The target is the phage head-tail adapter protein from Dietzia.

Target sequence: MIVFQDRAVLERREIVDRDRYGSPIYADVEIPVRCTMSPLGSTETVAHRDMVSTRYRMLTGPRTEIKPADRVVWRGVDYDVDGDVERHTVAGRDHHFEVILKRTTG

Starting minibinder sequence: SEKEAKKAAKKMAKKVMKKVKKLAKKLKAPPDEDPYDFLRKVIARMGYKLLKKEGKLSPKMFKLFVTFAFMLLEEYADEQDQ

The predicted pose of the binder on its target:
């Protein structure tokens, strides 16, 4: 059993209604997720400033599939999904999902 | 007040979750959709519409509702895994 010790939030846009013309009405939903966050690519600390990783590998459990359009908030920092979501199965059942995250830049 | 908003959101979350638990026993998710993603969509849609119907819909209220409702869904899922 993988231990998912980190806590993050997926921000996902969902269709929650349709207007009188059939056009979708969207709302943002925040999905709490248990995950493992591992930094990818390091920025060395320089003498007078610290630099931190802008990319992470995120693993989630089988109950929460990460979608490519999700935004991930972890420790107050926003990340976008960078690339494809990997589905990992064991014995024909979903076991975990893996995704690469890139820090959202302004 | 914030206390009143949380109380209303929690009440709606419990209401929606009671309905969803009954539906989950009888409802099949589409074959290609994760069952819990499907339930999250149902919860979000039902809560949005009920909050709107009661004149309580706002971004803050919906966010609070979703927070409480998805916490209750996790509890339900934990019970199903045992």
């Amino acid at each position: 059993m993988i231990v998912f010790q980190d806590r993050a939030v997926l921000e996902r846009r969902e269709i929650v209604d349709r207007d009188r013309y059939g056009s979708p009405i969207y709302a943002d939903v925040e999905i709490p997720v248990r995950c493992t966050m591992s930094p990818l690519g390091s920025t060395e600390t320089v003498a007078h400033r610290d630099m931190v990783s802008t990319r992470y590998r995120m693993l989630t459990g089988p109950r929460t599939e990460i979608k490519p359009a999700d935004r991930v908030v972890w420790r107050g920092v926003d990340y976008d999904v960078d690339g494809d979501v990997e589905r990992h199965t064991v014995a024909g059942r979903d076991h975990h999902f893996e995704v690469i995250l890139k820090r959202t830049t302004g | 007040s914030e206390k009143e908003a949380k109380k209303a959101a929690k009440k709606m979350a419990k209401k929606v979750m009671k309905k969803v638990k009954k539906l989950a026993k009888k409802l099949k998710a589409p074959p290609d959709e994760d069952p819990y993603d499907f339930l999250r969509k149902v919860i979000a849609r039902m809560g949005y519409k009920l909050l709107k119907k009661e004149g309580k819909l706002s971004p803050k209220m919906f966010k609070l509702f979703v927070t409480f409702a998805f916490m209750l869904l996790e509890e339900y899922a934990d019970e199903q895994d045992q």

All structures and outcomes here are computed predictions, not experimental measurements.

The first variant changes the binder's D to A at position 34, and against the target it is predicted to perform better than the starting design. The aspartate sits in helix 2 near the target's D94, putting two negative charges close together. Alanine only grazes the target's P62, R63 and E65, so the gain probably comes from relieving that repulsion. Nearby, the binder's D37 trades a salt bridge with target K67 for a hydrogen bond to the backbone of target E65. This variant becomes the running best.

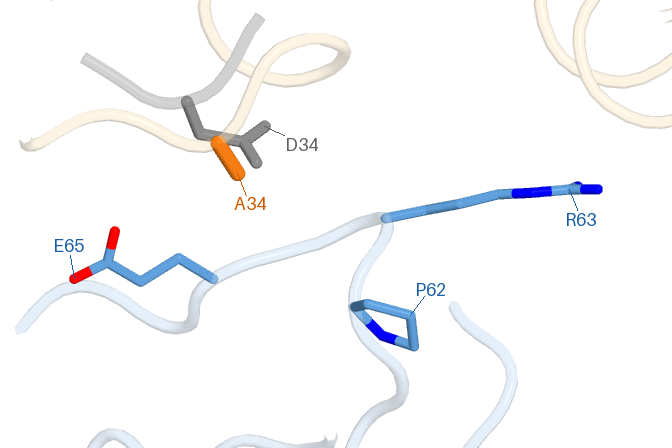
D to A at position 34, with the old side chain in gray, the new one in orange and target P62, R63 and E65 in blue. These views use one predicted model apiece and draw its polar contacts as dashes; the discussion ignores those that don't recur across predictions.

With A to W at position 44 and Y to F at position 48, the binder loses a great deal of predicted affinity. The tryptophan presses against target E14, V16, V29 and I31, while the phenylalanine keeps the tyrosine's partners and adds target I25. But the binder's D37, K41 and V66 all lose contacts, which suggests that the bulky tryptophan crowds its neighbors. The missing tyrosine hydroxyl could also contribute.

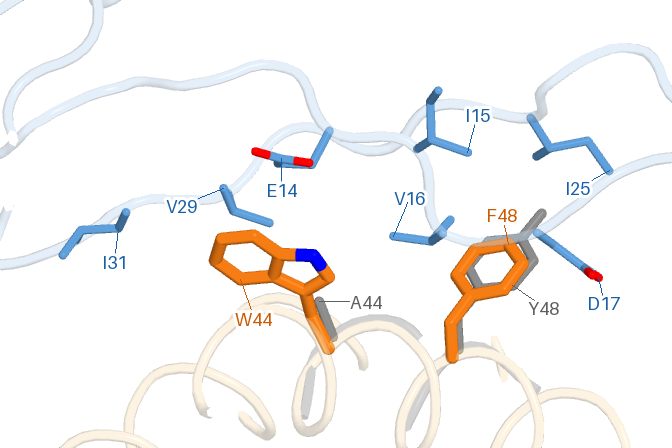
A to W at position 44 and Y to F at position 48, with target E14, V16, D17, I25, V29 and I31.

Under K to Y at position 52 and D to Q at position 78, predicted affinity goes down. Each change removes a salt bridge, from K52 to target D17 and from D78 to target R63. The tyrosine finds no lasting partner and the glutamine only brushes R63, so the lost charge pairing is the likely cost.

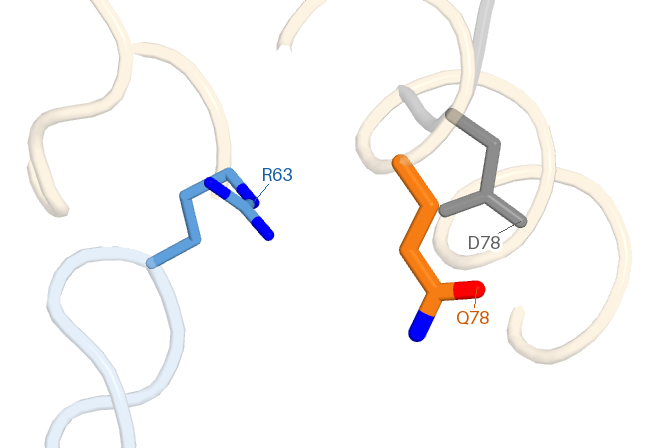
D to Q at position 78, with target R63.

The variant with P to D at position 31 and E to S at position 33, set against the running best, is a stronger binder in the prediction. Neither old residue holds on to the target. Now the aspartate in the binder's loop pairs with target R63, while S33 makes a backbone hydrogen bond with target P62, rests against E65 and F97, and hydrogen-bonds to D94. A small, neutral serine plausibly suits these acidic neighbors better than glutamate does. Both changes are carried forward.

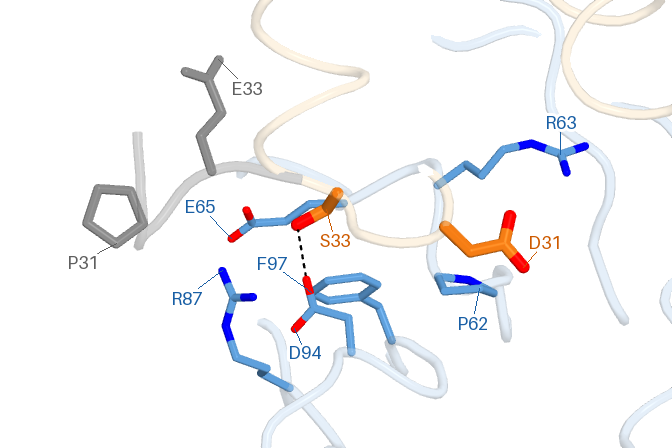
P to D at position 31 and E to S at position 33, with the old binder overlaid on the new pose, beside target P62, R63, E65, D94 and F97.

Changing R to G at position 40 gives a form predicted to perform worse than the running best. The arginine lies against target I31 and hydrogen-bonds to target T64 and the backbone of R63. Glycine has no side chain to do any of this, and its flexibility may also loosen helix 2.

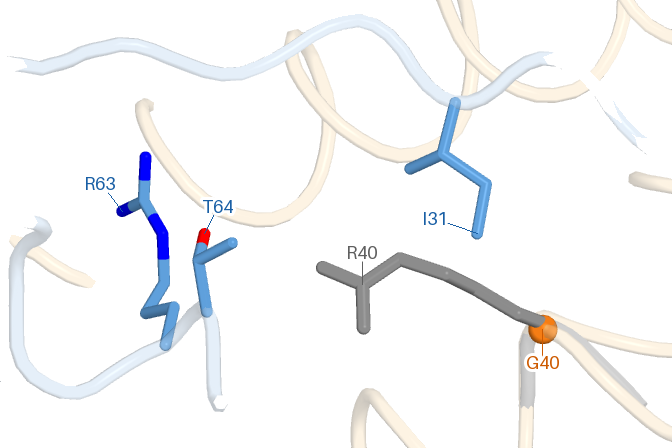
R to G at position 40, with target I31, R63 and T64.

The variant combining Y to A at position 48 with F to W at position 70 suffers a large loss of predicted affinity. The tyrosine covers target V16 and D17, whereas alanine reaches only V16. On helix 3, the tryptophan keeps target V29 and I31 and hydrogen-bonds to the backbone of E30, but loses P32. The binder's K41 and K49 lose contacts too, so a looser fit along helix 2 may be part of the cause.

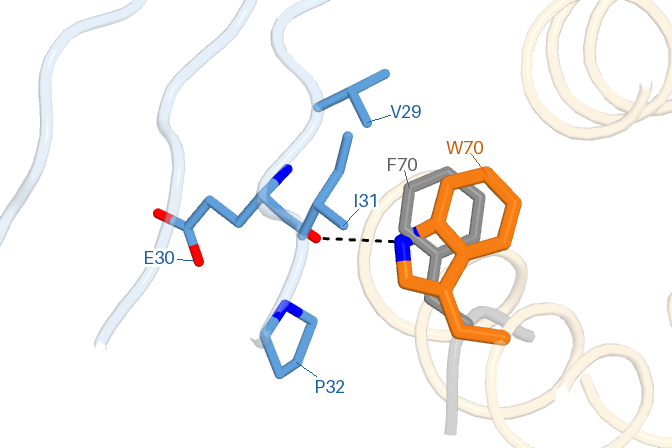
F to W at position 70, with target V29, E30, I31 and P32.

Under K to Y at position 52 and E to Y at position 74, computed affinity falls. In the running best, K52 pairs with target D17 and E74 with target R34. Y52 makes no stable contact, while Y74 lies along target P32, V33 and R34 and hydrogen-bonds to the backbone there. Those additions apparently do not repay the lost salt bridges.

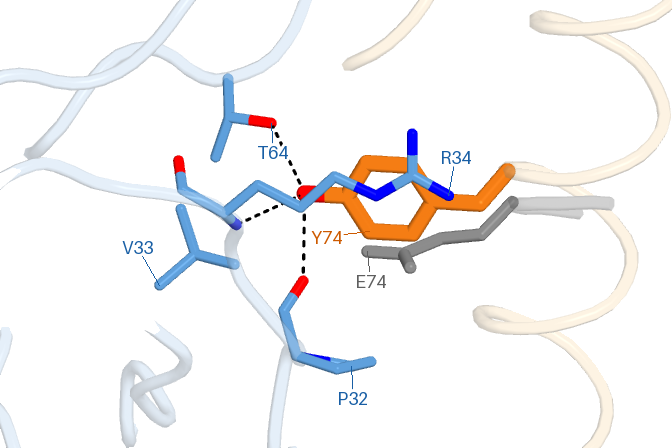
E to Y at position 74, with target P32, V33 and R34.

With D to Y at position 31 and D to L at position 32, the variant is modelled as roughly equivalent to the running best. The loop gives up its salt bridges to target R63 and R93, and the leucine makes only glancing contact. In return, the tyrosine settles on target G92 and R93 and makes a backbone hydrogen bond with D94, which also loses a like-charged neighbor. Gains and losses seem to cancel, and neither change is kept.

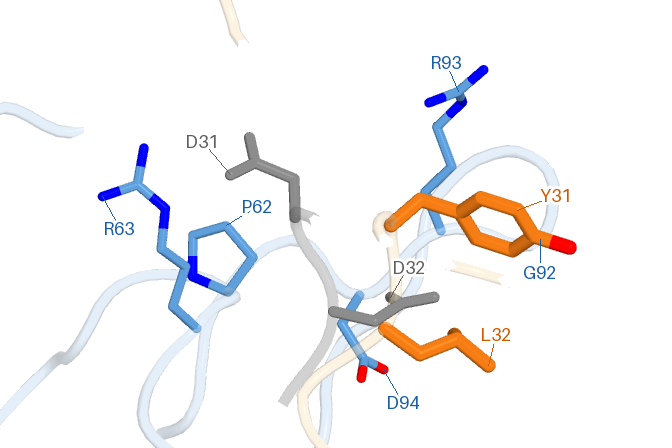
D to Y at position 31 and D to L at position 32, with target P62, R63, G92, R93 and D94.

The form with R to F at position 45 and F to N at position 70 is predicted to perform on a par with the running best. F45 still leans on target V16 but cannot make the arginine's hydrogen bond to the backbone of I15. N70 covers less surface than the ring it replaces, yet it keeps target P32 and hydrogen-bonds to the backbone of E30. The binder's M71 also reaches P32, which may help compensate. The running best is unchanged.

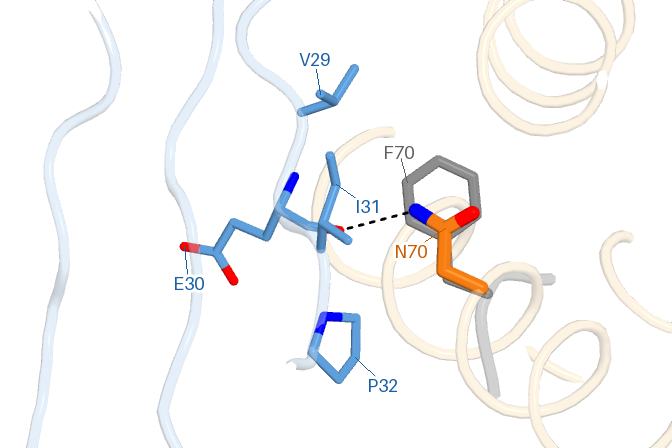
F to N at position 70, with target V29, E30, I31 and P32.

With K to Y at position 49 and E to K at position 74, the binder loses predicted affinity. The tyrosine drops the old lysine's contact with target D17. At position 74, a salt bridge to target R34 turns into a meeting of positive charges, and the binder's D78 loses its own bridge to R34. The charge reversal is a likely contributor.

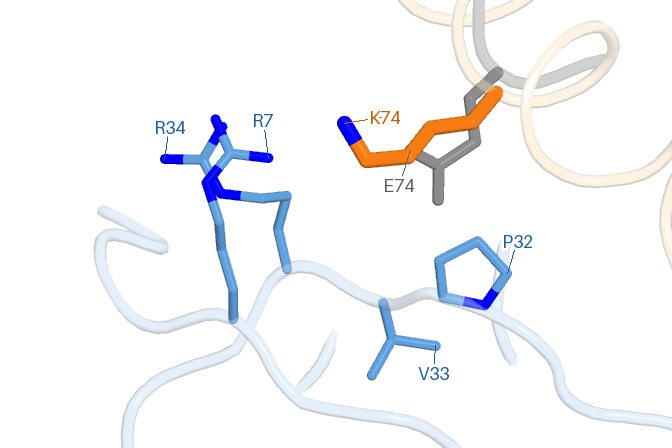
E to K at position 74, with target R7, P32, V33 and R34.

Under D to L at position 32 and A to V at position 44, expected affinity holds about steady. The leucine again gives up the salt bridge to target R93 and the hydrogen bond to the backbone of D94, while removing a negative charge beside D94. Valine fits against target V16 and V29, which alanine only skims, so there appears to be room for a modestly larger side chain. Neither change is carried forward.

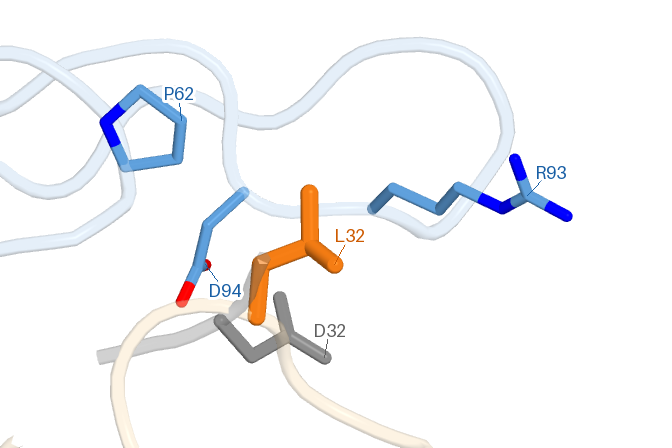
D to L at position 32, with target P62, R93 and D94.

The variant with R to V at position 40 and E to R at position 74 is predicted to be a far weaker binder than the running best. Valine preserves the contact with target I31 but cannot hydrogen-bond to R63 or T64. R74 reaches target P32, but puts a positive charge beside target R34 in place of a salt bridge. The binder's D32 and S33 lose hydrogen bonds as well, and both changes may share the blame.

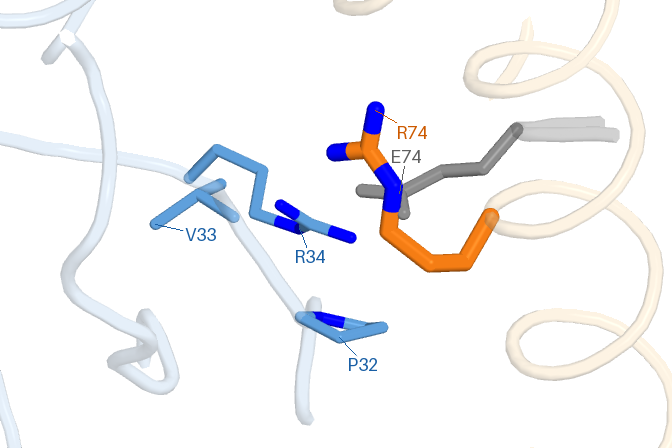
E to R at position 74, with target P32, V33 and R34.

Changing R to D at position 40 gives a form predicted to perform far worse than the running best. The aspartate finds a salt bridge with target R12, but abandons target I31, R63 and T64, and the binder's D32 loses its hydrogen bond to target D94. A new charge pair seems a poor substitute for the arginine's reach and hydrogen-bond donors.

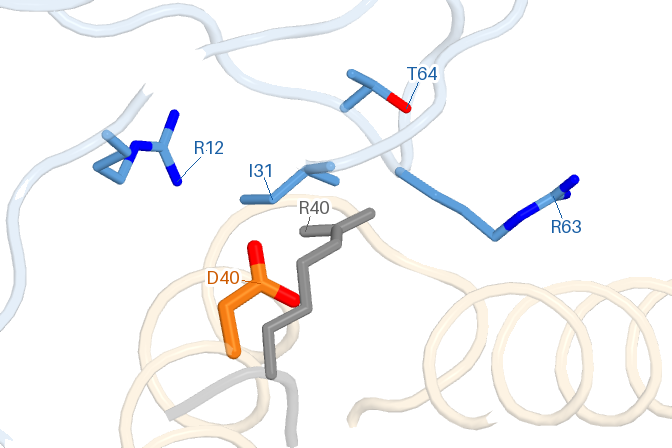
R to D at position 40, with target R12, I31, R63 and T64.

The variant carrying A to Y at position 29 and R to Y at position 40 loses modelled affinity. Binder position 29 has no lasting contact before or after. Y40 still meets target I31 but lacks the hydrogen bonds to R63 and T64. Nearby contacts shift, with the binder's P35 and Y36 gaining some and D32 and S33 losing others. Again, nonpolar contact alone appears unable to replace the arginine.

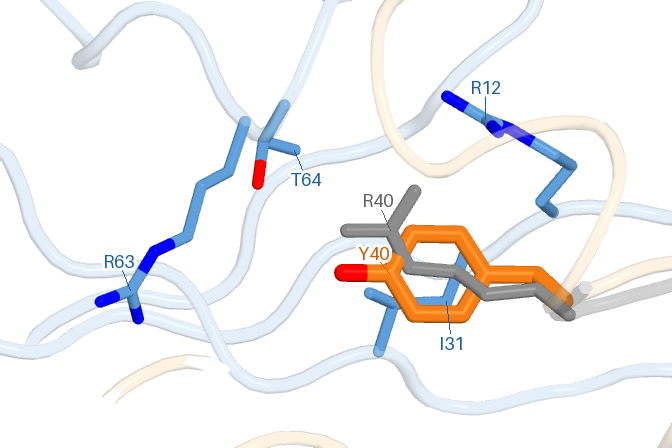
R to Y at position 40, with target R12, I31, R63 and T64.

Under D to G at position 31 and T to R at position 67, predicted affinity goes up. Glycine gives up the loop's salt bridge to target R63. On helix 3, where the threonine has no regular partner, the longer arginine forms a salt bridge with target E30. That pairing is a plausible source of the gain, though a more flexible loop could also help. Both changes join the running best.

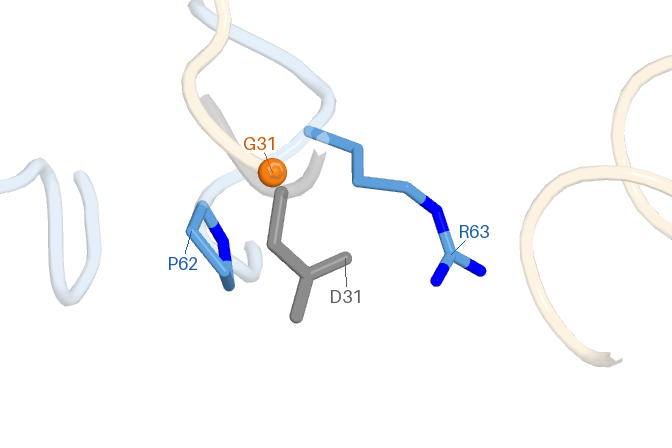
D to G at position 31, with target P62 and R63.

Set against the running best, the variant with G to K at position 31 and F to A at position 62 is computed to be a weaker binder. The lysine only brushes target P62, R93 and D94. The phenylalanine covers target A27 and V29, which alanine does not reach, so uncovering this hydrophobic patch is the likelier cost.

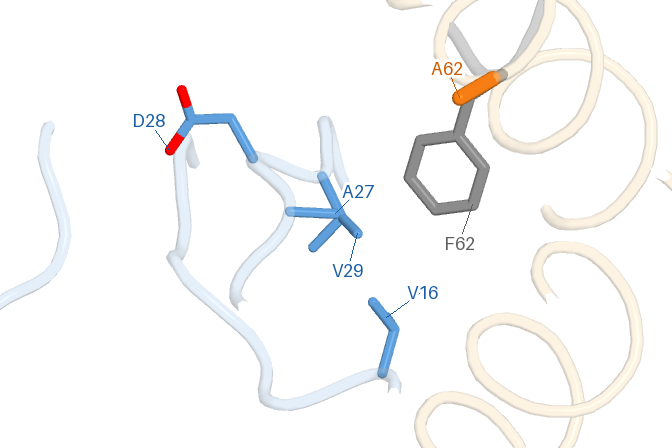
F to A at position 62, with target V16, A27, D28 and V29.

The form with Y to S at position 48 and F to W at position 70 is predicted to perform far worse than the running best. Serine keeps target V16 but loses D17, and the tryptophan holds only I31 out of the target's V29 to P32 stretch. The binder's S33, R40 and K41 also lose packing. This echoes the variant with alanine at position 48, but both carry W70, so the effects of the two positions cannot be separated.

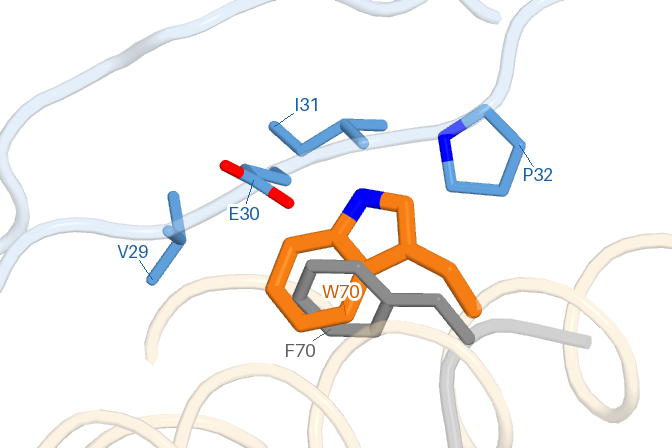
F to W at position 70, with target V29, E30, I31 and P32.

With R to Q at position 45 and D to R at position 78, the binder loses predicted affinity. Glutamine keeps the contact with target V16 and adds a hydrogen bond to the backbone of I15. The more probable trouble is at position 78, where an aspartate bridging target R34 and R63 gives way to a positive side chain that hardly meets R63.

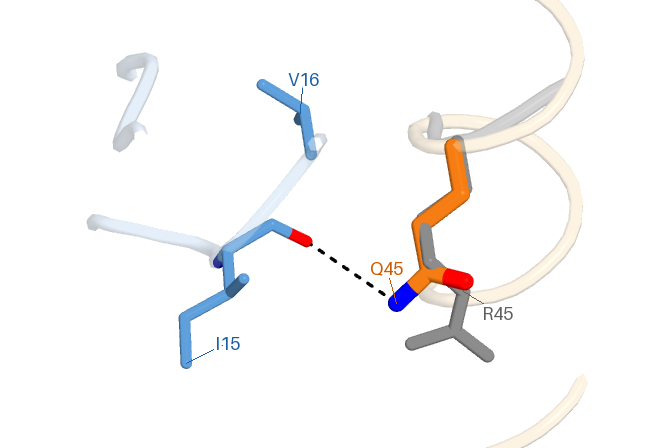
R to Q at position 45, with target I15 and V16.

The best design overall carries P to G at position 31, E to S at position 33, D to A at position 34 and T to R at position 67. It is predicted to bind far better than the start, and its interface is modelled with confidence.

Final sequence: SEKEAKKAAKKMAKKVMKKVKKLAKKLKAPGDSAPYDFLRKVIARMGYKLLKKEGKLSPKMFKLFVRFAFMLLEEYADEQDQ

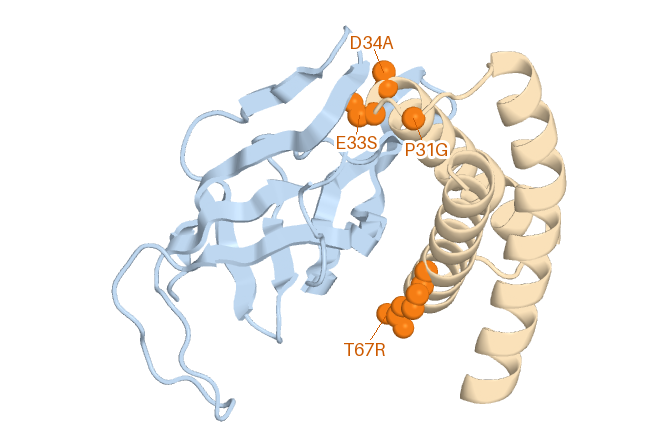
The final complex, with the target in pale blue, the binder in pale orange and side chains that differ from the start as orange spheres.

The predictions favor a binder that covers the target's hydrophobic strand residues and matches the charges around them. On helix 2, the clearest preference is arginine at position 40, which combines packing on target I31 with hydrogen bonds to R63 and T64. Every variant that replaces it fares worse. Near the target's acidic E65 and D94, small neutral residues are favored, with serine at binder position 33 and alanine at 34. The loop positions 31 and 32 are more forgiving.

Aromatic side chains at binder positions 48 and 62 cover target V16, A27 and V29, though the evidence for them comes from paired changes. Phenylalanine fits at position 70, where a variant with asparagine also holds level. For charge, the predictions favor acids at binder positions 74 and 78, facing target R34 and R63, along with lysine at 52 for target D17 and arginine at 67 for target E30.

They argue against an acid at binder position 34 or 40, a positive charge at 74 or 78, and tryptophan at 44 or 70, which appears only in paired changes that fare far worse. Extra contacts from a larger side chain seem to be worth little when its neighbors lose theirs.